# Mutating a minibinder against a Legionellales thioredoxin

The starting design was a 64-residue minibinder that rested its first and third helices against thioredoxin from Legionellales. All structures here were predicted, and every verdict on binding was computed from them rather than measured.

Target sequence: MLFLTESNFDEVVHSTECLLIEFSAAWCGPCKAYEQVLAACEKAFPNFTFAQIDIEEEFGLAEEFQVRSVPATMIIRNSVVVCMETGALTQSALTELLEQASLLDVSQLPR

Starting design: PFRHKRLARIAMRYLQEKYGLSDEEAEEFFDKAIEELEARGLDSIDAIAIFVQLIIEYIKELRQ

Predicted structure:
């Protein structure tokens, strides 16, 4: 899992067609269980890059994105944020979101 | 003011490269779209989709 920081965020988002970001913290018990769900989905979706932002170390990013609770999940497709969810998602819910994001063309969004 | 300009700039960079916009066109369209979002009182992450739709509309108008 790739770690995103203030210094690499913009370029990782730009260079990555399918990106999932978990917002997490070391004190977050539910994040640890959720990260097992993320690991399973990472294997199932090799076209997605899975990344993490530690909200304690990257408080500027957390503040900018208004992340108030962890875990949280952001999905970015072709540099465009398409999903922001709070809470630990089930594997089936996350799988559905990743399937939908894989099919999305953000440059041709419906009217 | 719109709170997610960083995400909007990242999206704009993608659109500029995809559609071959000049730096001047990209800056003009970015500013126009942000002004529109602010006029509508939009300040959430969900507004990034609207930002992208606005840019695509401006590109279509340019190329008619």
């Amino acid at each position: 899992m790739l770690f995103l920081t203030e210094s690499n965020f913009d370029e990782v988002v730009h260079s990555t067609e399918c990106l999932l970001i978990e917002f997490s913290a070391a004190w977050c018990g539910p994040c640890k269980a959720y990260e097992q769900v993320l690991a399973a989905c990472e294997k199932a979706f090799p076209n997605f890059t899975f990344a993490q932002i530690d909200i304690e170390e990257e408080f500027g990013l957390a503040e900018e994105f208004q992340v108030r609770s962890v875990p949280a999940t952001m999905i970015i497709r072709n540099s465009v944020v398409v999903c922001m969810e709070t809470g630990a998602l089930t594997q089936s819910a996350l799988t559905e979101l990743l399937e939908q994001a894989s099919l999305l063309d953000v440059s041709q969004l419906p009217r | 003011p719109f709170r997610h300009k960083r995400l909007a700039r990242i999206a704009m960079r993608y659109l500029q490269e995809k559609y071959g916009l000049s730096d001047e066109e990209a800056e003009e369209f970015f500013d126009k779209a942000i002004e529109e979002l602010e006029a509508r009182g939009l300040d959430s992450i969900d507004a990034i989709a609207i930002f992208v739709q606005l840019i695509i509309e401006y590109i279509k108008e340019l190329r008619q």

On helix 1, the binder's Leu7 and Ile10 covered a hydrophobic patch formed by the target's Phe9, Val13 and Phe65. Around them, the binder's Arg6 and Arg13 paired with acidic side chains, and its Tyr14 lay against a target loop. Helix 3 met the target strand carrying Val80, Val81 and Met84 and reached the target's tail at Ser107 and Leu109.

Each step was made from, and compared with, the baseline, meaning the best design up to that point.

## Step 1: I10N/I48A

The binder's Ile10 sat among the target's Phe9, Asp10, Val13 and Ser79, while Ile48 on helix 3 touched target Val81. The pair of mutations gave a large predicted loss. The asparagine hydrogen-bonded to target Asp10 and still met Val13 but left Phe9, and the alanine only grazed Val81. Reduced hydrophobic burial was the likely cause, though neither mutation was tested alone.

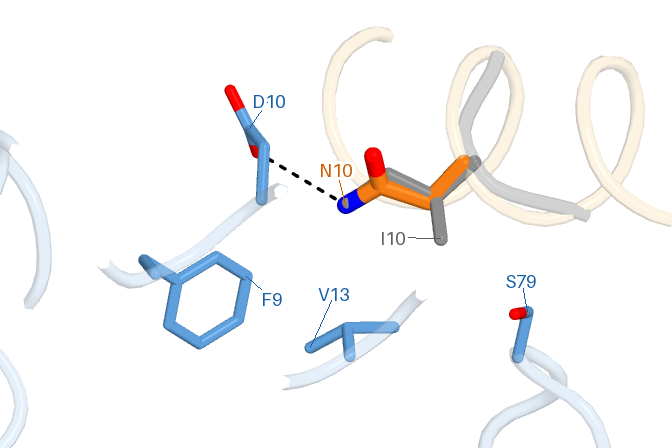
I10N, with the old side chain in gray, the new one in orange, and target Phe9, Asp10, Val13 and Ser79 in blue. Here and below, any dashes link polar atoms that lie close in one sampled model; some don't hold up in repeat predictions, and the text doesn't count them.

## Step 2: I10F

Phenylalanine replaced the binder's Ile10 over target Phe9 and Val13. This was predicted to be severely damaging. The binder could not be placed reliably on the target, so any explanation is tentative, but a broad, flat ring may fit poorly where a branched side chain sat.

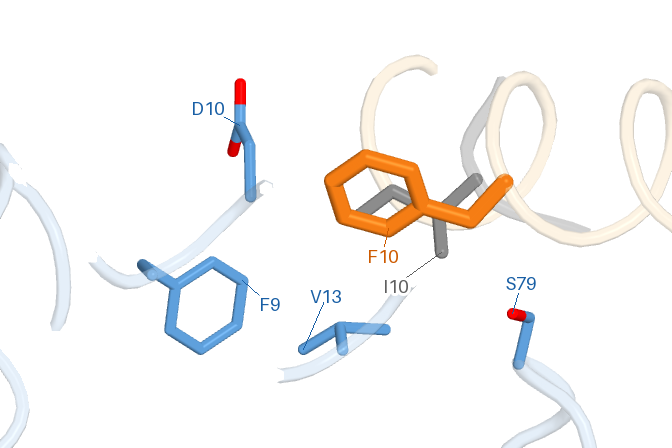
I10F beside target Phe9, Asp10, Val13 and Ser79.

## Step 3: I10G

This mutation removed the side chain with which binder Ile10 covered target Phe9 and Val13. A large predicted loss followed. Glycine made only glancing contact with target His14, Asn78 and Ser79. Other contacts shifted too, with binder Arg6 reaching target Phe9 as binder Leu7 left it. Glycine probably left the patch underfilled and may also have loosened the helix.

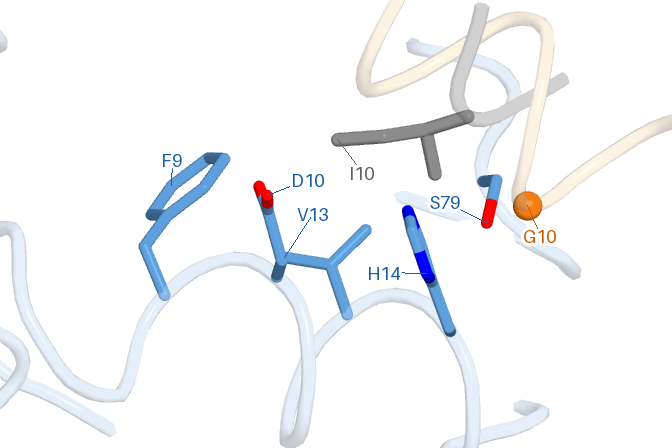
I10G with target Phe9, Asp10, Val13, His14 and Ser79.

## Step 4: A11M/I56V

Ala11 on binder helix 1 lightly brushed target Ser79 and Val80, and Ile56 on helix 3 rested on target Ser107. Changing both was predicted to be very damaging. No dependable bound arrangement emerged. Methionine may have crowded a tight space, or valine may have fallen short of the tail, but the effects could not be separated.

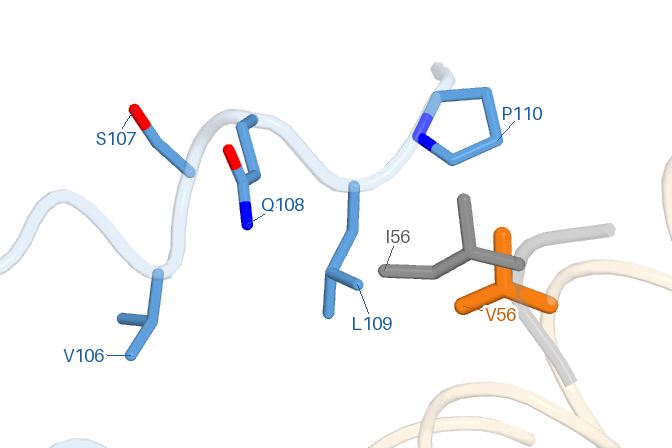
I56V near the target stretch from Val106 to Pro110.

## Step 5: I45R

Ile45 on binder helix 3 lay against target Phe65, Val81 and Met84. Arginine there brought a steep predicted loss. It stayed with Phe65 and Met84 and hydrogen-bonded to the Phe65 backbone, but gave up Val81. Farther away, binder Tyr19 lost its hydrogen bond to target Ser107. The new bond probably could not repay the cost of putting a charge on a nonpolar surface.

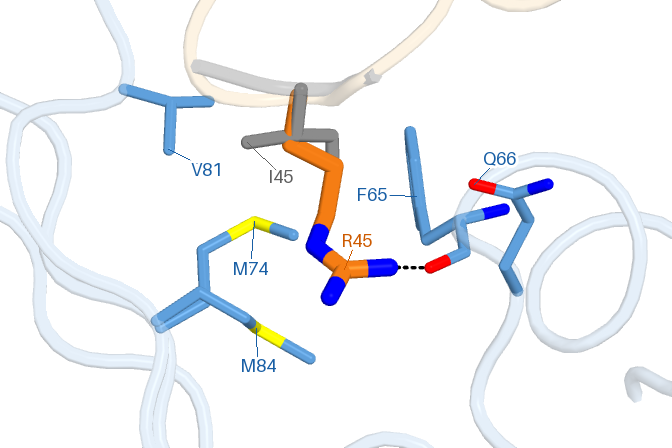
I45R among target Phe65, Gln66, Met74, Val81 and Met84.

## Step 6: D46N

Asp46 on binder helix 3, which had no consistent contact with the target, became its neutral counterpart, asparagine. The result was a predicted gain, and D46N entered the baseline. Asn46 had no lasting partner on the target either, so contacts did not explain the result. One possibility is that shedding a negative charge suited this acidic target.

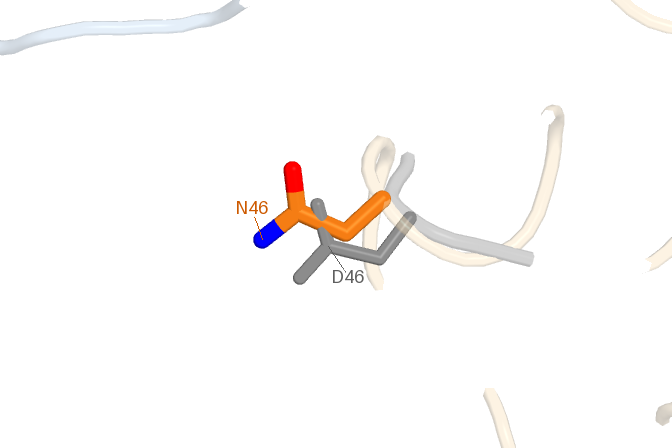
D46N, with no target residue close enough to be drawn.

## Step 7: I10F

In the D46N baseline, binder Ile10 still touched target Phe9, Asp10, Val13 and Ser79. Substituting phenylalanine produced a large predicted loss. The ring retained those partners except Ser79. Binder Tyr14 also left target Ser79, binder Arg13 lost its salt bridge to target Glu11, and binder Arg6 lost its bond to the target Glu6 backbone. The extra bulk seemed to disturb neighbors along the helix.

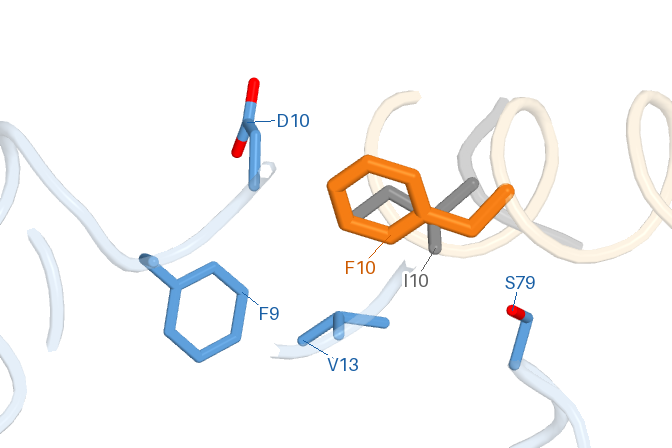
I10F against target Phe9, Asp10, Val13 and Ser79.

## Step 8: I10G/V52F

Binder Ile10, over target Phe9 and Val13, became glycine, while Val52 on helix 3, touching target Val80, became phenylalanine. The combination was predicted to be highly damaging, and its placement on the target was uncertain. Given step 3, glycine could have been enough to cause this, leaving the effect of V52F unknown.

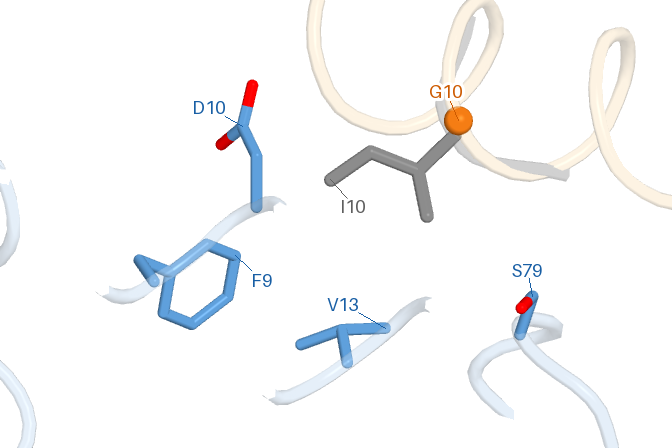
I10G laid onto the earlier design's pose, with target Phe9, Asp10, Val13 and Ser79.

## Step 9: R6Y/K60D

Binder Arg6 formed salt bridges with target Glu6, Asp10 and Glu64 and hydrogen-bonded to the Glu6 backbone. Lys60 on helix 3 leaned on target Leu109. Replacing them led to a large predicted loss, with no trustworthy model of the complex. Tyrosine cannot balance an acidic cluster as arginine does, which is a plausible reason, although K60D may have contributed.

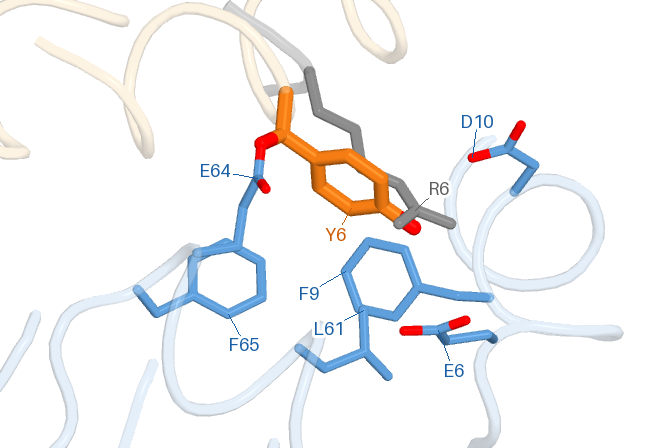
R6Y with target Glu6, Phe9, Asp10, Leu61, Glu64 and Phe65.

## Step 10: R6N/Y14S

Binder Arg6 faced the acidic cluster, and binder Tyr14 lay along target Asn78 and Ser79 while hydrogen-bonding to Ser107. Shortening both was predicted to be strongly damaging. The variant found no well-defined position on the target. Loss of the charge, of the aromatic surface or of both may have been responsible.

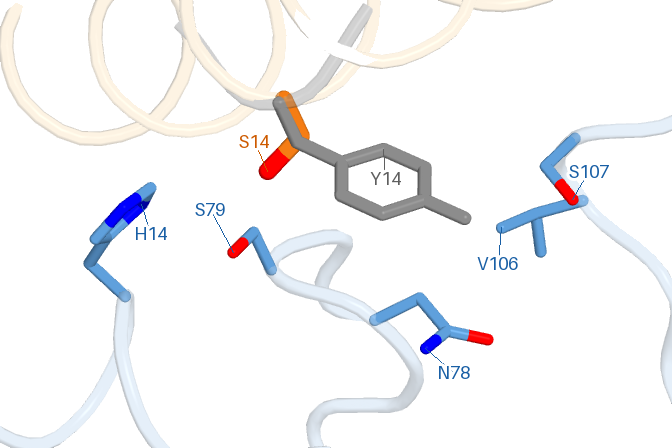
Y14S laid onto the earlier design's pose, near target His14, Asn78, Ser79, Val106 and Ser107.

## Step 11: H4Y/Y14E

His4, in the binder's opening loop, touched target Phe65 and Gln66 and hydrogen-bonded to Gln66 and the Glu64 backbone. It became tyrosine as binder Tyr14, beside target Asn78 and Ser79, became glutamate. The predicted loss was large, and the binding geometry was unresolved. As in step 10, Tyr14 had been removed, which hinted that its ring mattered without isolating it.

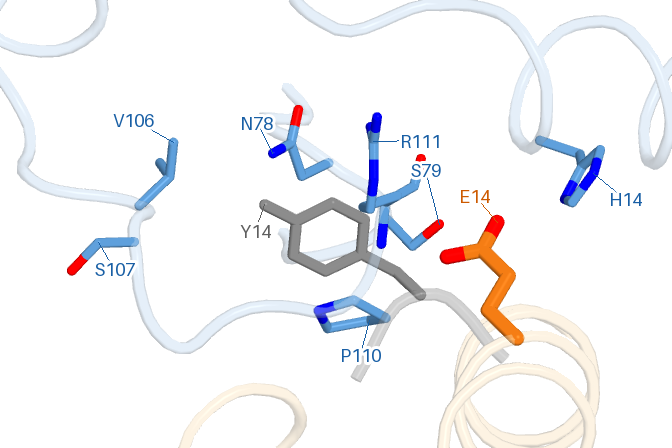
Y14E with nearby target residues including His14, Asn78, Ser79 and Ser107.

## Step 12: R3I/R13F

Arg3 in the binder's loop only skimmed target Glu64 and Gln66, whereas binder Arg13 formed a salt bridge with target Glu11 and a hydrogen bond with His14. Making both hydrophobic was predicted to be very damaging. The isoleucine met target Gln66 and the phenylalanine rested on His14, but Arg13's polar bonds were gone, as was the bond from binder Glu17 to target His14. Losing that network was a likely factor, though R3I could not be excluded.

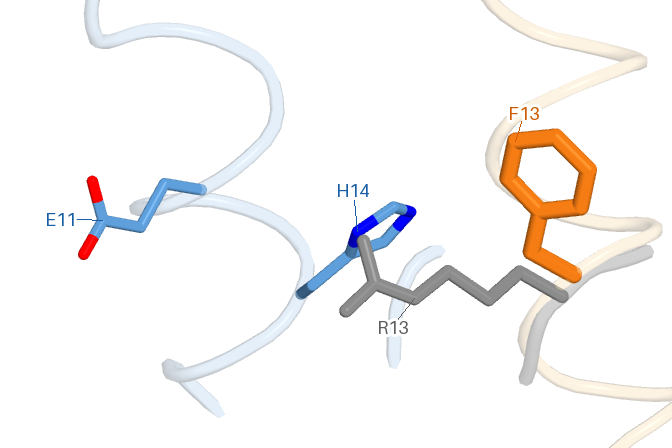
R13F beside target Glu11 and His14.

## Step 13: A49L

Ala49 on binder helix 3 had no persistent contact with the target. Leucine was predicted to be tolerated, with essentially no change, and the baseline kept alanine. The longer side chain just reached target Val80, Val81 and Val82, apparently finding room without burying enough surface to help.

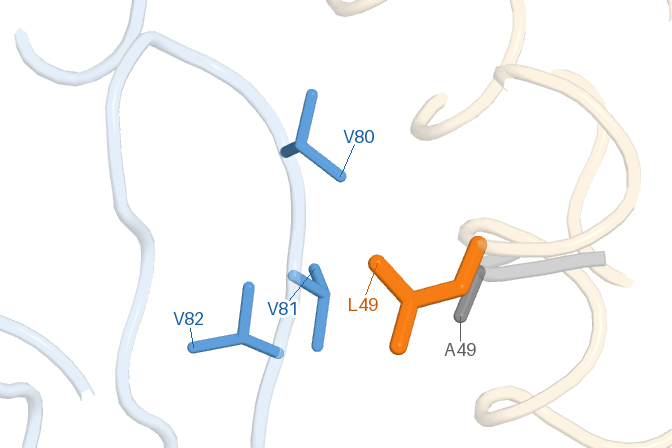
A49L near target Val80, Val81 and Val82.

## Step 14: V52S

Binder Val52, which sat against target Val80, became serine. This caused a large predicted loss. Serine still touched Val80, and binder Ile48 joined it there, while binder Ile10 lost target Ser79. A contact can persist yet be worth less: a small hydroxyl-bearing side chain was probably a poor partner for the target's valine.

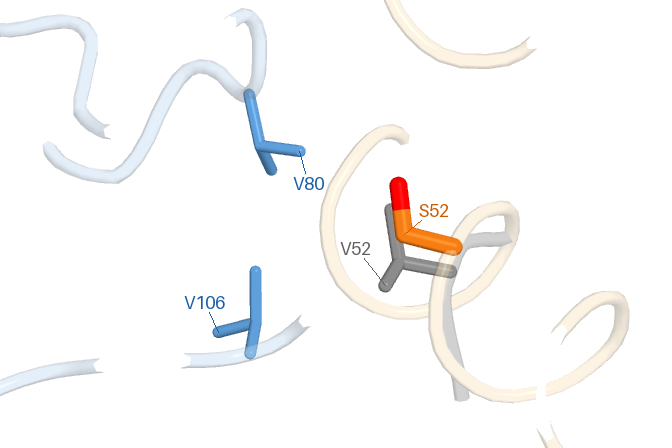
V52S with target Val80 and Val106.

## Step 15: H4F/K60E

Binder His4 lay against target Phe65 and Gln66, with hydrogen bonds to Gln66 and the Glu64 backbone, and binder Lys60 touched target Leu109. Mutating them together was predicted to be advantageous, and both changes joined D46N in the baseline. Phenylalanine kept the contacts with Phe65 and Gln66 without the hydrogen bonds, while glutamate had no regular target partner. Better aromatic packing may have helped, but neither mutation could be credited alone.

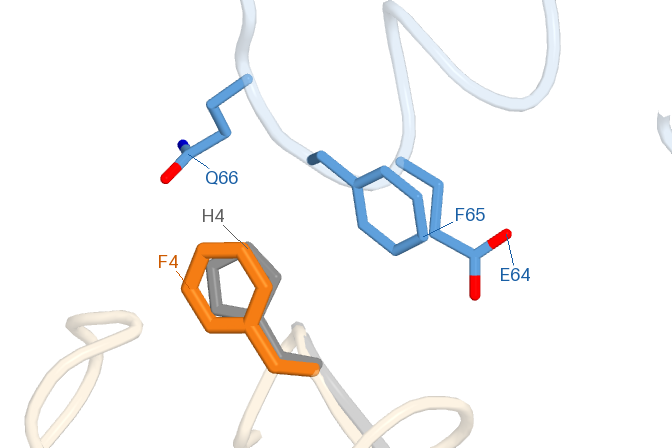
H4F beside target Glu64, Phe65 and Gln66.

## Step 16: R6H/E17D

On helix 1, binder Arg6 paired with target Glu6, Asp10 and Glu64, and binder Glu17 hydrogen-bonded to target His14. The shorter replacements gave a large predicted loss. Aspartate preserved the His14 bond. The new histidine hydrogen-bonded to Asp10 and Glu64 but formed no salt bridges and missed Glu6. This pointed toward lost charge and reach at position 6, although E17D was not tested separately.

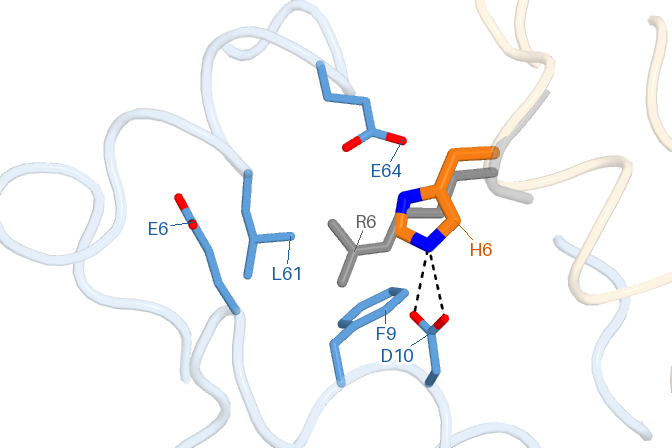
R6H with target Glu6, Phe9, Asp10, Leu61 and Glu64.

## Step 17: I10G

Binder Ile10, still seated among target Phe9, Asp10, Val13 and Ser79, became glycine in the updated baseline. The mutation was predicted to be severely damaging. Only a faint contact with Ser79 remained at that position. The other contacts held this time, suggesting that the missing side chain itself accounted for much of the cost.

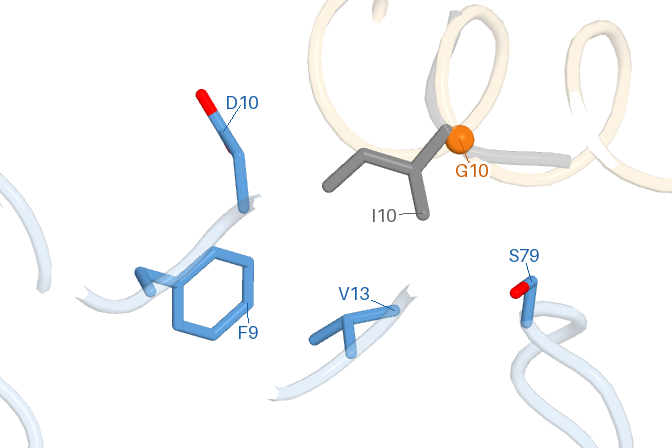
I10G beside target Phe9, Asp10, Val13 and Ser79.

## Step 18: L7N

Leu7 on binder helix 1 nestled among target Phe9, Phe65 and Val81. With asparagine came a large predicted loss, and no convincing bound structure. The two side chains are similar in size, so the likely problem was a polar amide in a pocket with little to satisfy its hydrogen bonds.

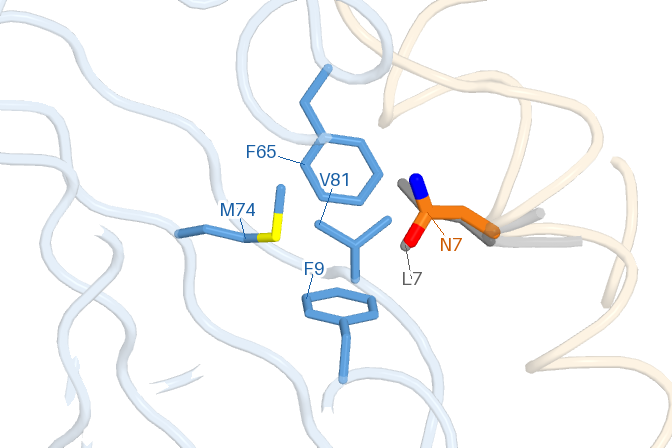
L7N laid onto the earlier design's pose, with target Phe9, Phe65, Met74 and Val81.

## The final design and what the target favors

The best design was H4F/D46N/K60E, from step 15. It showed a large predicted gain over the start, and its interface was modelled with confidence.

Final sequence: PFRFKRLARIAMRYLQEKYGLSDEEAEEFFDKAIEELEARGLDSINAIAIFVQLIIEYIEELRQ

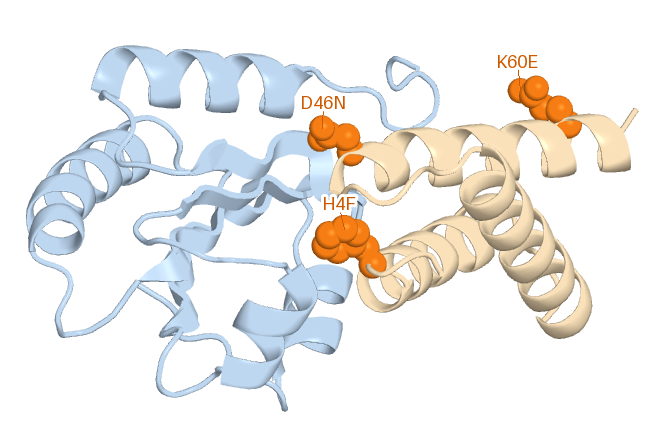
The final complex, with the target in pale blue, the binder in pale orange and the side chains that differ from the start as orange spheres.

The predictions favored a closely fitted aliphatic center: binder Leu7 and Ile10 over the target's Phe9, Val13 and Phe65, and binder Ile45 and Val52 along the target's Val80, Val81 and Met84. Polar or charged replacements at binder positions 7, 45 and 52 were each strongly disfavored. At position 10, shape appeared to matter as well, since both glycine and phenylalanine fared badly.

Around that center, the favored designs kept long, positive side chains, with binder Arg6 facing target Glu6, Asp10 and Glu64 and binder Arg13 facing target Glu11 and His14. They also kept the aromatic binder Tyr14 against target Asn78 and Ser79. Removing these charges or that ring looked risky, although the evidence came only from paired mutations.

The predicted gains lay at the margins, from a neutral asparagine at binder position 46 and from phenylalanine at 4 combined with glutamate at 60. For this target, the predictions favored varying such edge positions while preserving the hydrophobic center and its charged rim.